Nanobody side chains at the surface of an SseB domain

An arginine on a strand of the target marks the binding site, with an aspartate-bearing loop and hydrophobic helical residues nearby. The target is an SseB protein N-terminal domain-containing protein from Micromonosporaceae. Every structure and binding outcome here comes from computation, with no experimental measurement behind it.

Target sequence: MESLTDGLPAGEAVLLVDPEWESDEEGAEPPIEAVVGVWPVGPDGTTGRFRSNPEYFPHFEESPSDPVDAMLRLALDGDTEMARLRTVLCDSTFALAMNGDGNPLVDRSPDDVLCVIVATSAPHRARVAAPDWRLTDLDQLLAVTAAEGYDALVNPGGPAPARLTVDFLRETAGGAGQDLPGPQRAVGRDGR

Starting nanobody: QVQLVESGGGLVQAGGSLRLSCAASGFTMGIYAMAWFRRAPGKEREFVAYIRWDDGSAEYTDSVKGRFTISRDHAKNTVSLQMNSLRPEDTAVYYCAKIVEPYDIYYYYWGQGTRVTVSA

Backbone model:
Amino acid sequence: MESLTDGLPAGEAVLLVDPEWESDEEGAEPPIEAVVGVWPVGPDGTTGRFRSNPEYFPHFEESPSDPVDAMLRLALDGDTEMARLRTVLCDSTFALAMNGDGNPLVDRSPDDVLCVIVATSAPHRARVAAPDWRLTDLDQLLAVTAAEGYDALVNPGGPAPARLTVDFLRETAGGAGQDLPGPQRAVGRDGR
Amino acid sequence: QVQLVESGGGLVQAGGSLRLSCAASGFTMGIYAMAWFRRAPGKEREFVAYIRWDDGSAEYTDSVKGRFTISRDHAKNTVSLQMNSLRPEDTAVYYCAKIVEPYDIYYYYWGQGTRVTVSA
């Protein structure tokens, strides 16, 4: 715990805790191995750069394997701020599934949207039949999705599979309106 | 947690009709869309029909167009699949899926399935 908060003001950090960990008492401090990472909080309450915890260990069968896995689960339950999710995505590496001809593997989401397939850890890769994988950061993932107009289907077959749209990836990787889009983006839902 | 319960499956002769229903409970987020998938013996699960929750627009796989109709009931949070002119190749376990969309991220929930058997 202390090494994760080195250089931060006391009381100026938020912990990302394994969602499967349950305390015996409300307010009990989690063990270090249940802490996935931390965000510093600035004087104005802003969320800083995420710091992953190398001592994190998934204690439970359904524990997240990595910070992105954890954050997608928390976002699904409404238990986190979008700014925190975006900081984790910005500092993460994604495994992009590749087909046998050197192009990204493309499959359909359950709601019939063409997606590239992304895994955030080895257990998630194991659920996808792909001949090859390529590590990408967020900018590289955005470039792949934007080039063909595909979304990204993250951790299919896992406990919280999610589709990230090109627009979501663009907003997360950079400022709104800074670039013209590549392929024509899908217009959002009715009432947006 | 969200649960999806399918009903309405059974045995029917070719040319007959069935109506499947799927009810969602344990709701935390608004529904973006609902869909039906099916898995025939020895085959992979395949898309059947999809309906947007807000405007009711629907899409179908080619093999069911004109025979199947998907519909929604906002008040009961249910989706239905009217299946007409059934053929033996429609034999499958039919699965309901619910799509929710918090913060422009799309998440998927699956039901347990209901069996449909179409005899020649």

Numbering runs sequentially along each chain, without an antibody scheme. The arginine is target R163, and the nanobody reaches it through its third binding loop, CDR3. Each trial is compared with the current lead, initially the starting design.

Trial 1. Y107H puts a smaller, more polar ring in CDR3, where the tyrosine rests against target L72, L76 and A162. Predicted affinity falls, and the current lead stays. The variant cannot be placed reliably, so lost hydrophobic contact is only a possible cause in this sequence background.

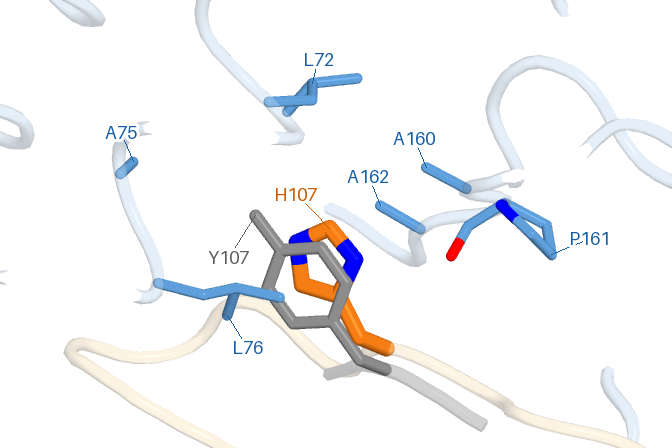
Y107H near target L72, L76 and A162, with the old side chain gray, the new one orange and target residues blue. Only one of the repeated predictions is pictured each time, with dashes for its possible hydrogen bonds; some don't hold up in repeat predictions, and the text doesn't count them.

Trial 2. D54Y replaces a CDR2 aspartate that has no consistent partner on the target. Predicted affinity is essentially unchanged, and the substitution is not kept. The tyrosine finds no partner either, which suggests that this position lies outside the working interface.

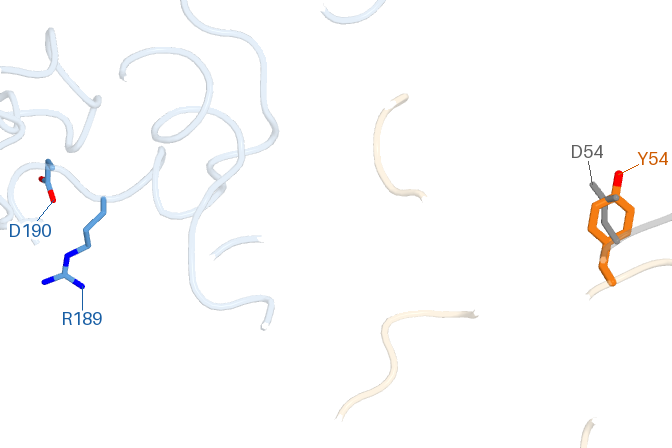
D54Y with target R189 and D190.

Trial 3. M29I puts a branched side chain in CDR1, where the flexible methionine grazes target A75, L76 and G78. The variant is less likely to bind, by the model, and M29 stays. No dependable bound structure emerges. Branching might disturb the loop's shape, but such light contacts do not explain the loss.

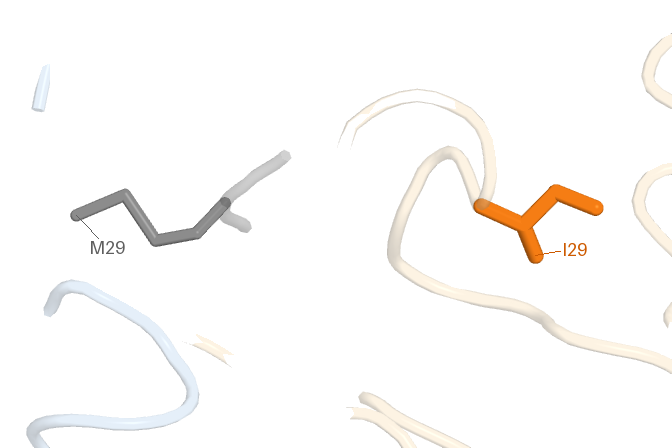
M29I with the two binders superimposed and no target residue close enough to draw.

Trial 4. D104G removes a CDR3 carboxylate that sits near another negative charge, target E171. The substitution is predicted to stabilize the complex and enters the current lead. The glycine makes no persistent contact at this stage. Relief of charge repulsion is the likely benefit, and extra backbone freedom may also help the loop settle.

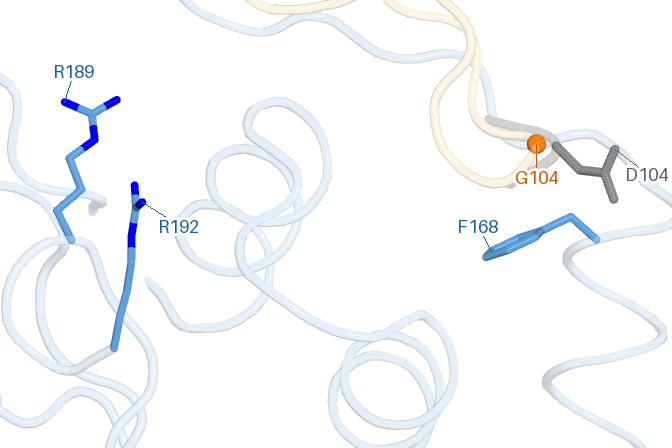
D104G with target F168, R189 and R192.

Trial 5. V100Y enlarges a CDR3 residue that only brushes target L76. The change is computed to be neutral, so V100 remains. The new ring has no lasting contact. Binder Y109 gains a hydrogen bond to the backbone of target L76, while binder Y107 loses its packing and hydrogen bond with target L72, and these changes may cancel.

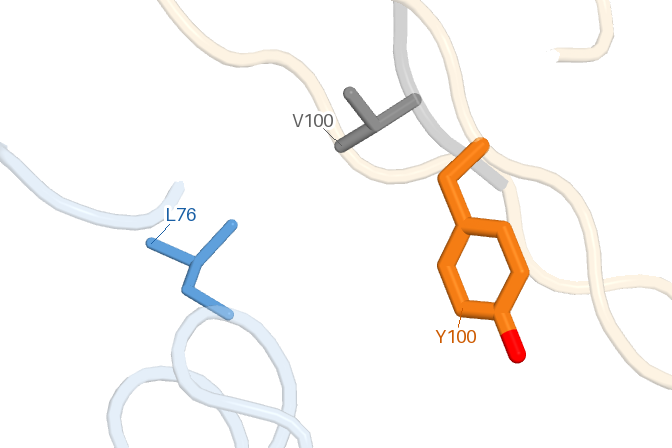
V100Y beside target L76.

Trial 6. Y106D puts an acid in place of a CDR3 tyrosine that lies against target R163 and T165 and shares a backbone hydrogen bond with R163. Predicted affinity falls sharply, and Y106 stays. The variant has no reliable placement. Although aspartate can pair with arginine, this spot probably needs the broad surface that a ring lays against the target.

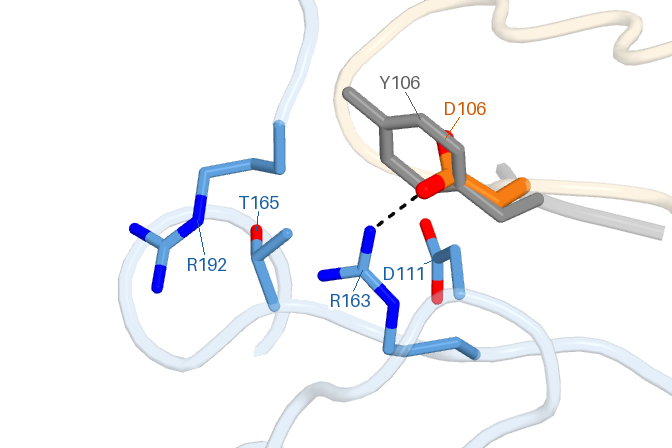
Y106D with target D111, R163 and T165.

Trial 7. Y103F removes the hydroxyl from a CDR3 tyrosine touching target G78 and M82. The substitution is computed to be unfavorable and is dropped. Phenylalanine still meets M82 but loses G78, suggesting that the polar tip helps the residue fit this edge of the site.

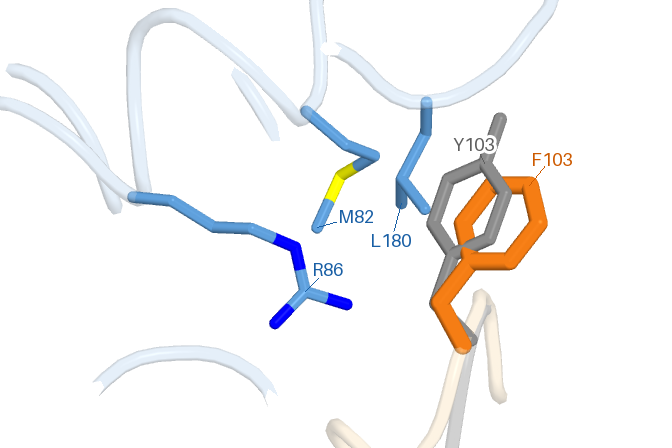
Y103F, with the binders superimposed, near target M82, R86 and L180.

Trial 8. Y106N places a neutral amide where the tyrosine covers target R163 and T165. It is predicted to destabilize the complex greatly, and the current lead is unchanged. Again the model gives no trustworthy arrangement. Since both a charged and a neutral small residue fare badly, loss of the large aromatic side chain is the likelier cause.

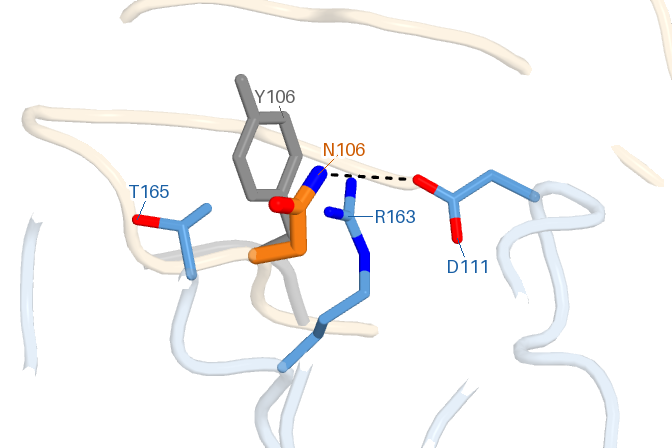
Y106N with target D111, R163 and T165.

Trial 9. I105F enlarges the CDR3 residue nestled among target M82, L164 and F168. Predicted affinity falls, so I105 is retained. The ring keeps L164 and F168, leaves M82, and reaches target L72, L85 and A162, while binder Y107 loses its hold on L72. The bulkier residue may crowd this hydrophobic patch, so touching more residues need not mean a better fit.

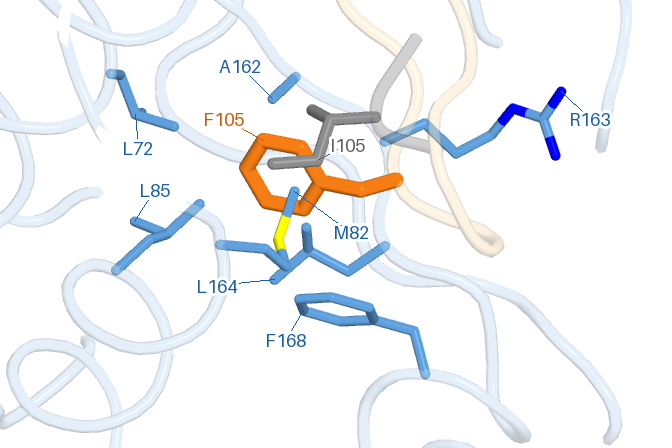
I105F among target L72, M82, L85, L164 and F168.

Trial 10. Y107H is now made in a lead carrying G104, where the tyrosine contacts target L72, L76 and A162 and hydrogen bonds to the L72 backbone. Predicted affinity rises, and H107 joins the current lead.

Histidine itself touches only L76, but its neighbors gain contacts: binder P102 meets target M82, binder Y103 hydrogen bonds to target D79, and binder Y108 reaches target A162. Only D104G separates this variant from that of trial 1, so the glycine plausibly lets the loop settle around the smaller ring. The value of a substitution can depend on the rest of its loop.

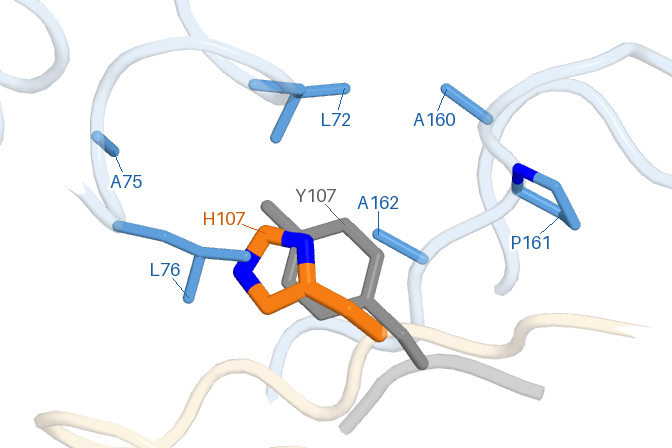
Y107H with target L72, L76, P161 and A162.

Trial 11. Y108F removes the hydroxyl from a CDR3 tyrosine that lies against target P110, D111, P161, A162 and R163 and hydrogen bonds to D111 and R163. The variant is far less likely to bind, by the model, and is set aside.

Phenylalanine preserves the packing and a backbone hydrogen bond with P161, but the bonds to D111 and R163 vanish. Elsewhere, binder I99 and P102 lose target D111 and M82, respectively, and binder M29 gains target D77. The hydroxyl probably matters because it satisfies charged groups that a bare ring merely covers.

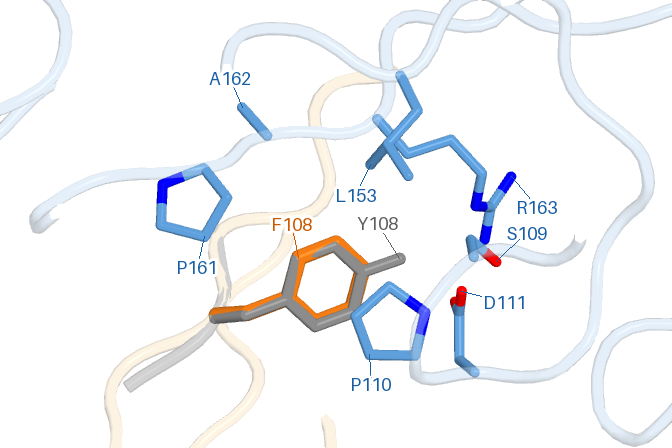
Y108F among target P110, D111, P161 and R163.

Trial 12. Y103L puts an aliphatic side chain where the tyrosine now hydrogen bonds to target D79 and leans on target M82. The substitution is predicted to destabilize the complex and is not kept. Leucine retains M82 but cannot bond to D79, and binder P102 loses its M82 contact. Together with Y103F, this suggests that hydrophobic contact alone is not enough here.

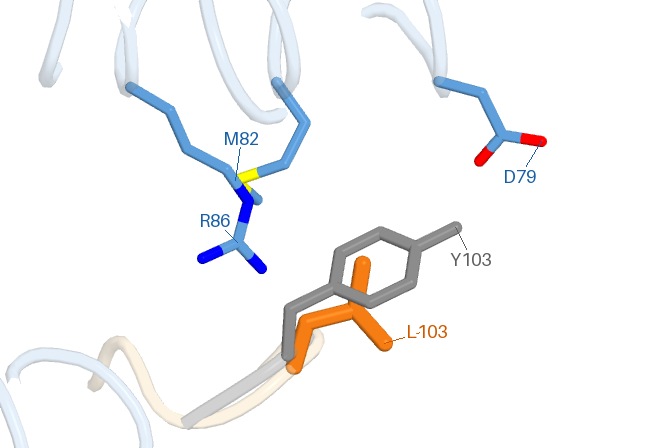
Y103L with target D79, M82 and R86.

Trial 13. E101Q neutralizes a CDR3 glutamate that has no stable target contact in the current lead. Predicted affinity falls, and E101 stays. Glutamine makes no contact either, and neighboring binder P102 slips off target M82. The charge may influence loop shape or act at a distance, but the contacts leave the cause open.

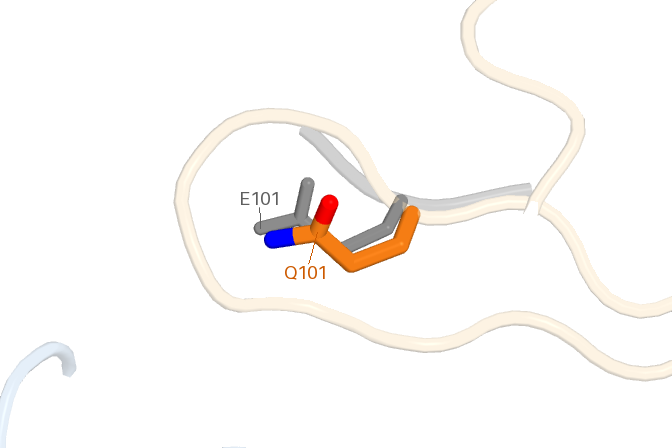
E101Q, with no target residue near enough to draw.

Trial 14. P102L replaces a rigid CDR3 proline that sits against target L76 and M82. The substitution is computed to be favorable and is carried into the current lead. Leucine only skims L76, and binder M29 loses its packing there too, so the contacts do not account for the gain. Lifting proline's backbone constraint may let the rest of the loop fit better.

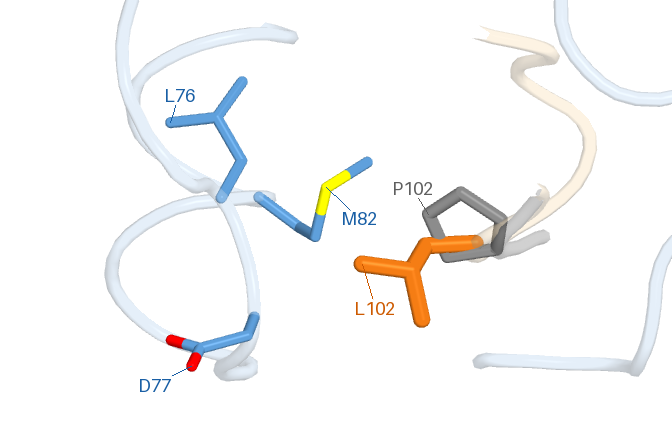
P102L with target L76, D77 and M82.

Trial 15. Y108F is made in the lead carrying L102, where the tyrosine has its earlier partners and also touches target L153. Predicted affinity falls, and Y108 remains. The binder shifts on the target, and the ring keeps its packing partners but loses the hydrogen bonds to target D111 and R163. A loss in both backgrounds strengthens the case for the hydroxyl.

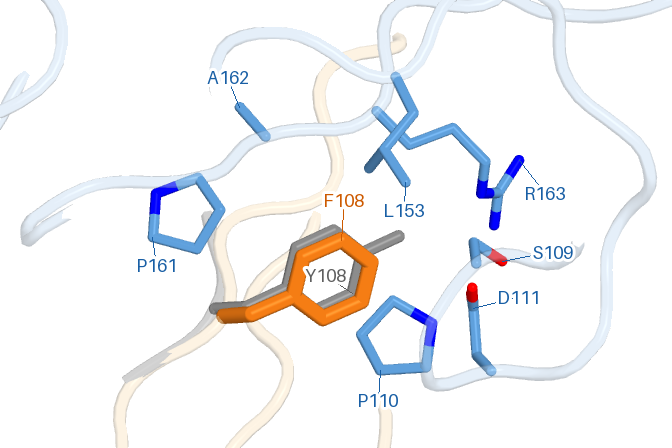
Y108F with target P110, D111, L153 and R163.

Trial 16. R52F swaps a charged CDR2 side chain, in faint contact with target V187, for an aromatic one. The variant is about as likely to bind as the current lead, by the model, and is not adopted. Phenylalanine forms no lasting contact, so this position probably contributes little with either residue.

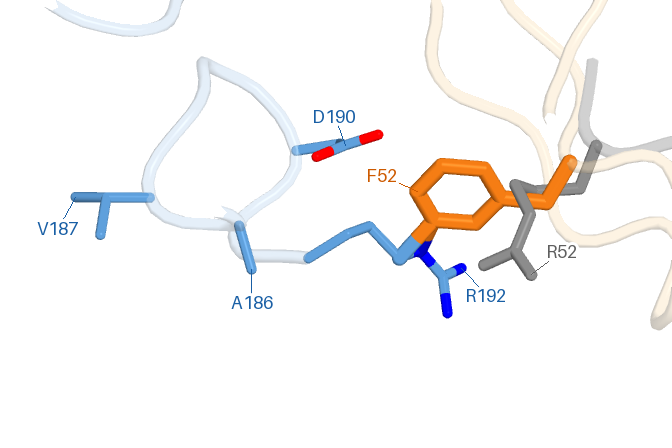
R52F with target A186, V187, D190 and R192.

The best design of the series carries D104G, Y107H and P102L, and its predicted binding ranks far above that of the start.

Final sequence: QVQLVESGGGLVQAGGSLRLSCAASGFTMGIYAMAWFRRAPGKEREFVAYIRWDDGSAEYTDSVKGRFTISRDHAKNTVSLQMNSLRPEDTAVYYCAKIVELYGIYHYYWGQGTRVTVSA

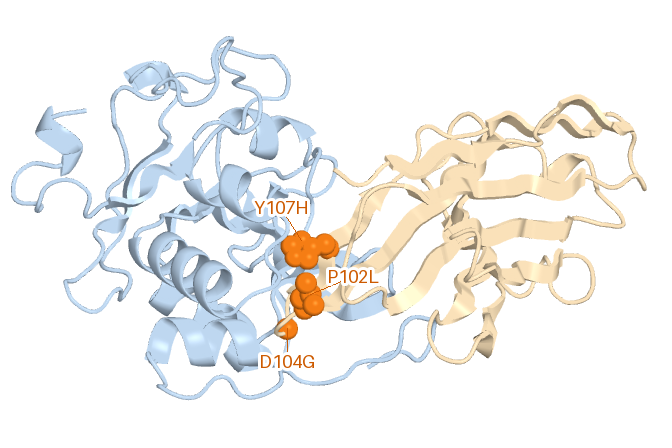
The final complex, with the target pale blue, the binder pale orange and the side chains that differ from the start as orange spheres.

The predictions favor an interface carried by CDR3, whose backbone at G104, Y106 and Y108 hydrogen bonds to target T165, R163 and P161, respectively. Around it, binder F37 and W110 rest on target P110, while binder Y32, F47 and Y50 meet the target loop from R185 to R189. These supporting positions are untested by substitution.

Within CDR3, the model prefers tyrosine at 108 to bond with target D111 and R163, at 106 to cover target R163 and T165, and at 103 to span target D79 and M82. Isoleucine at 105 suits the hydrophobic patch better than phenylalanine. Glycine is favored at 104, histidine at 107 once that glycine is present, and leucine at 102 alongside both. The predictions argue against small polar residues at 106, loss of the hydroxyl at 108 or 103, and an acid at 104 near target E171. They also favor keeping binder M29 and E101, although direct contacts do not explain why.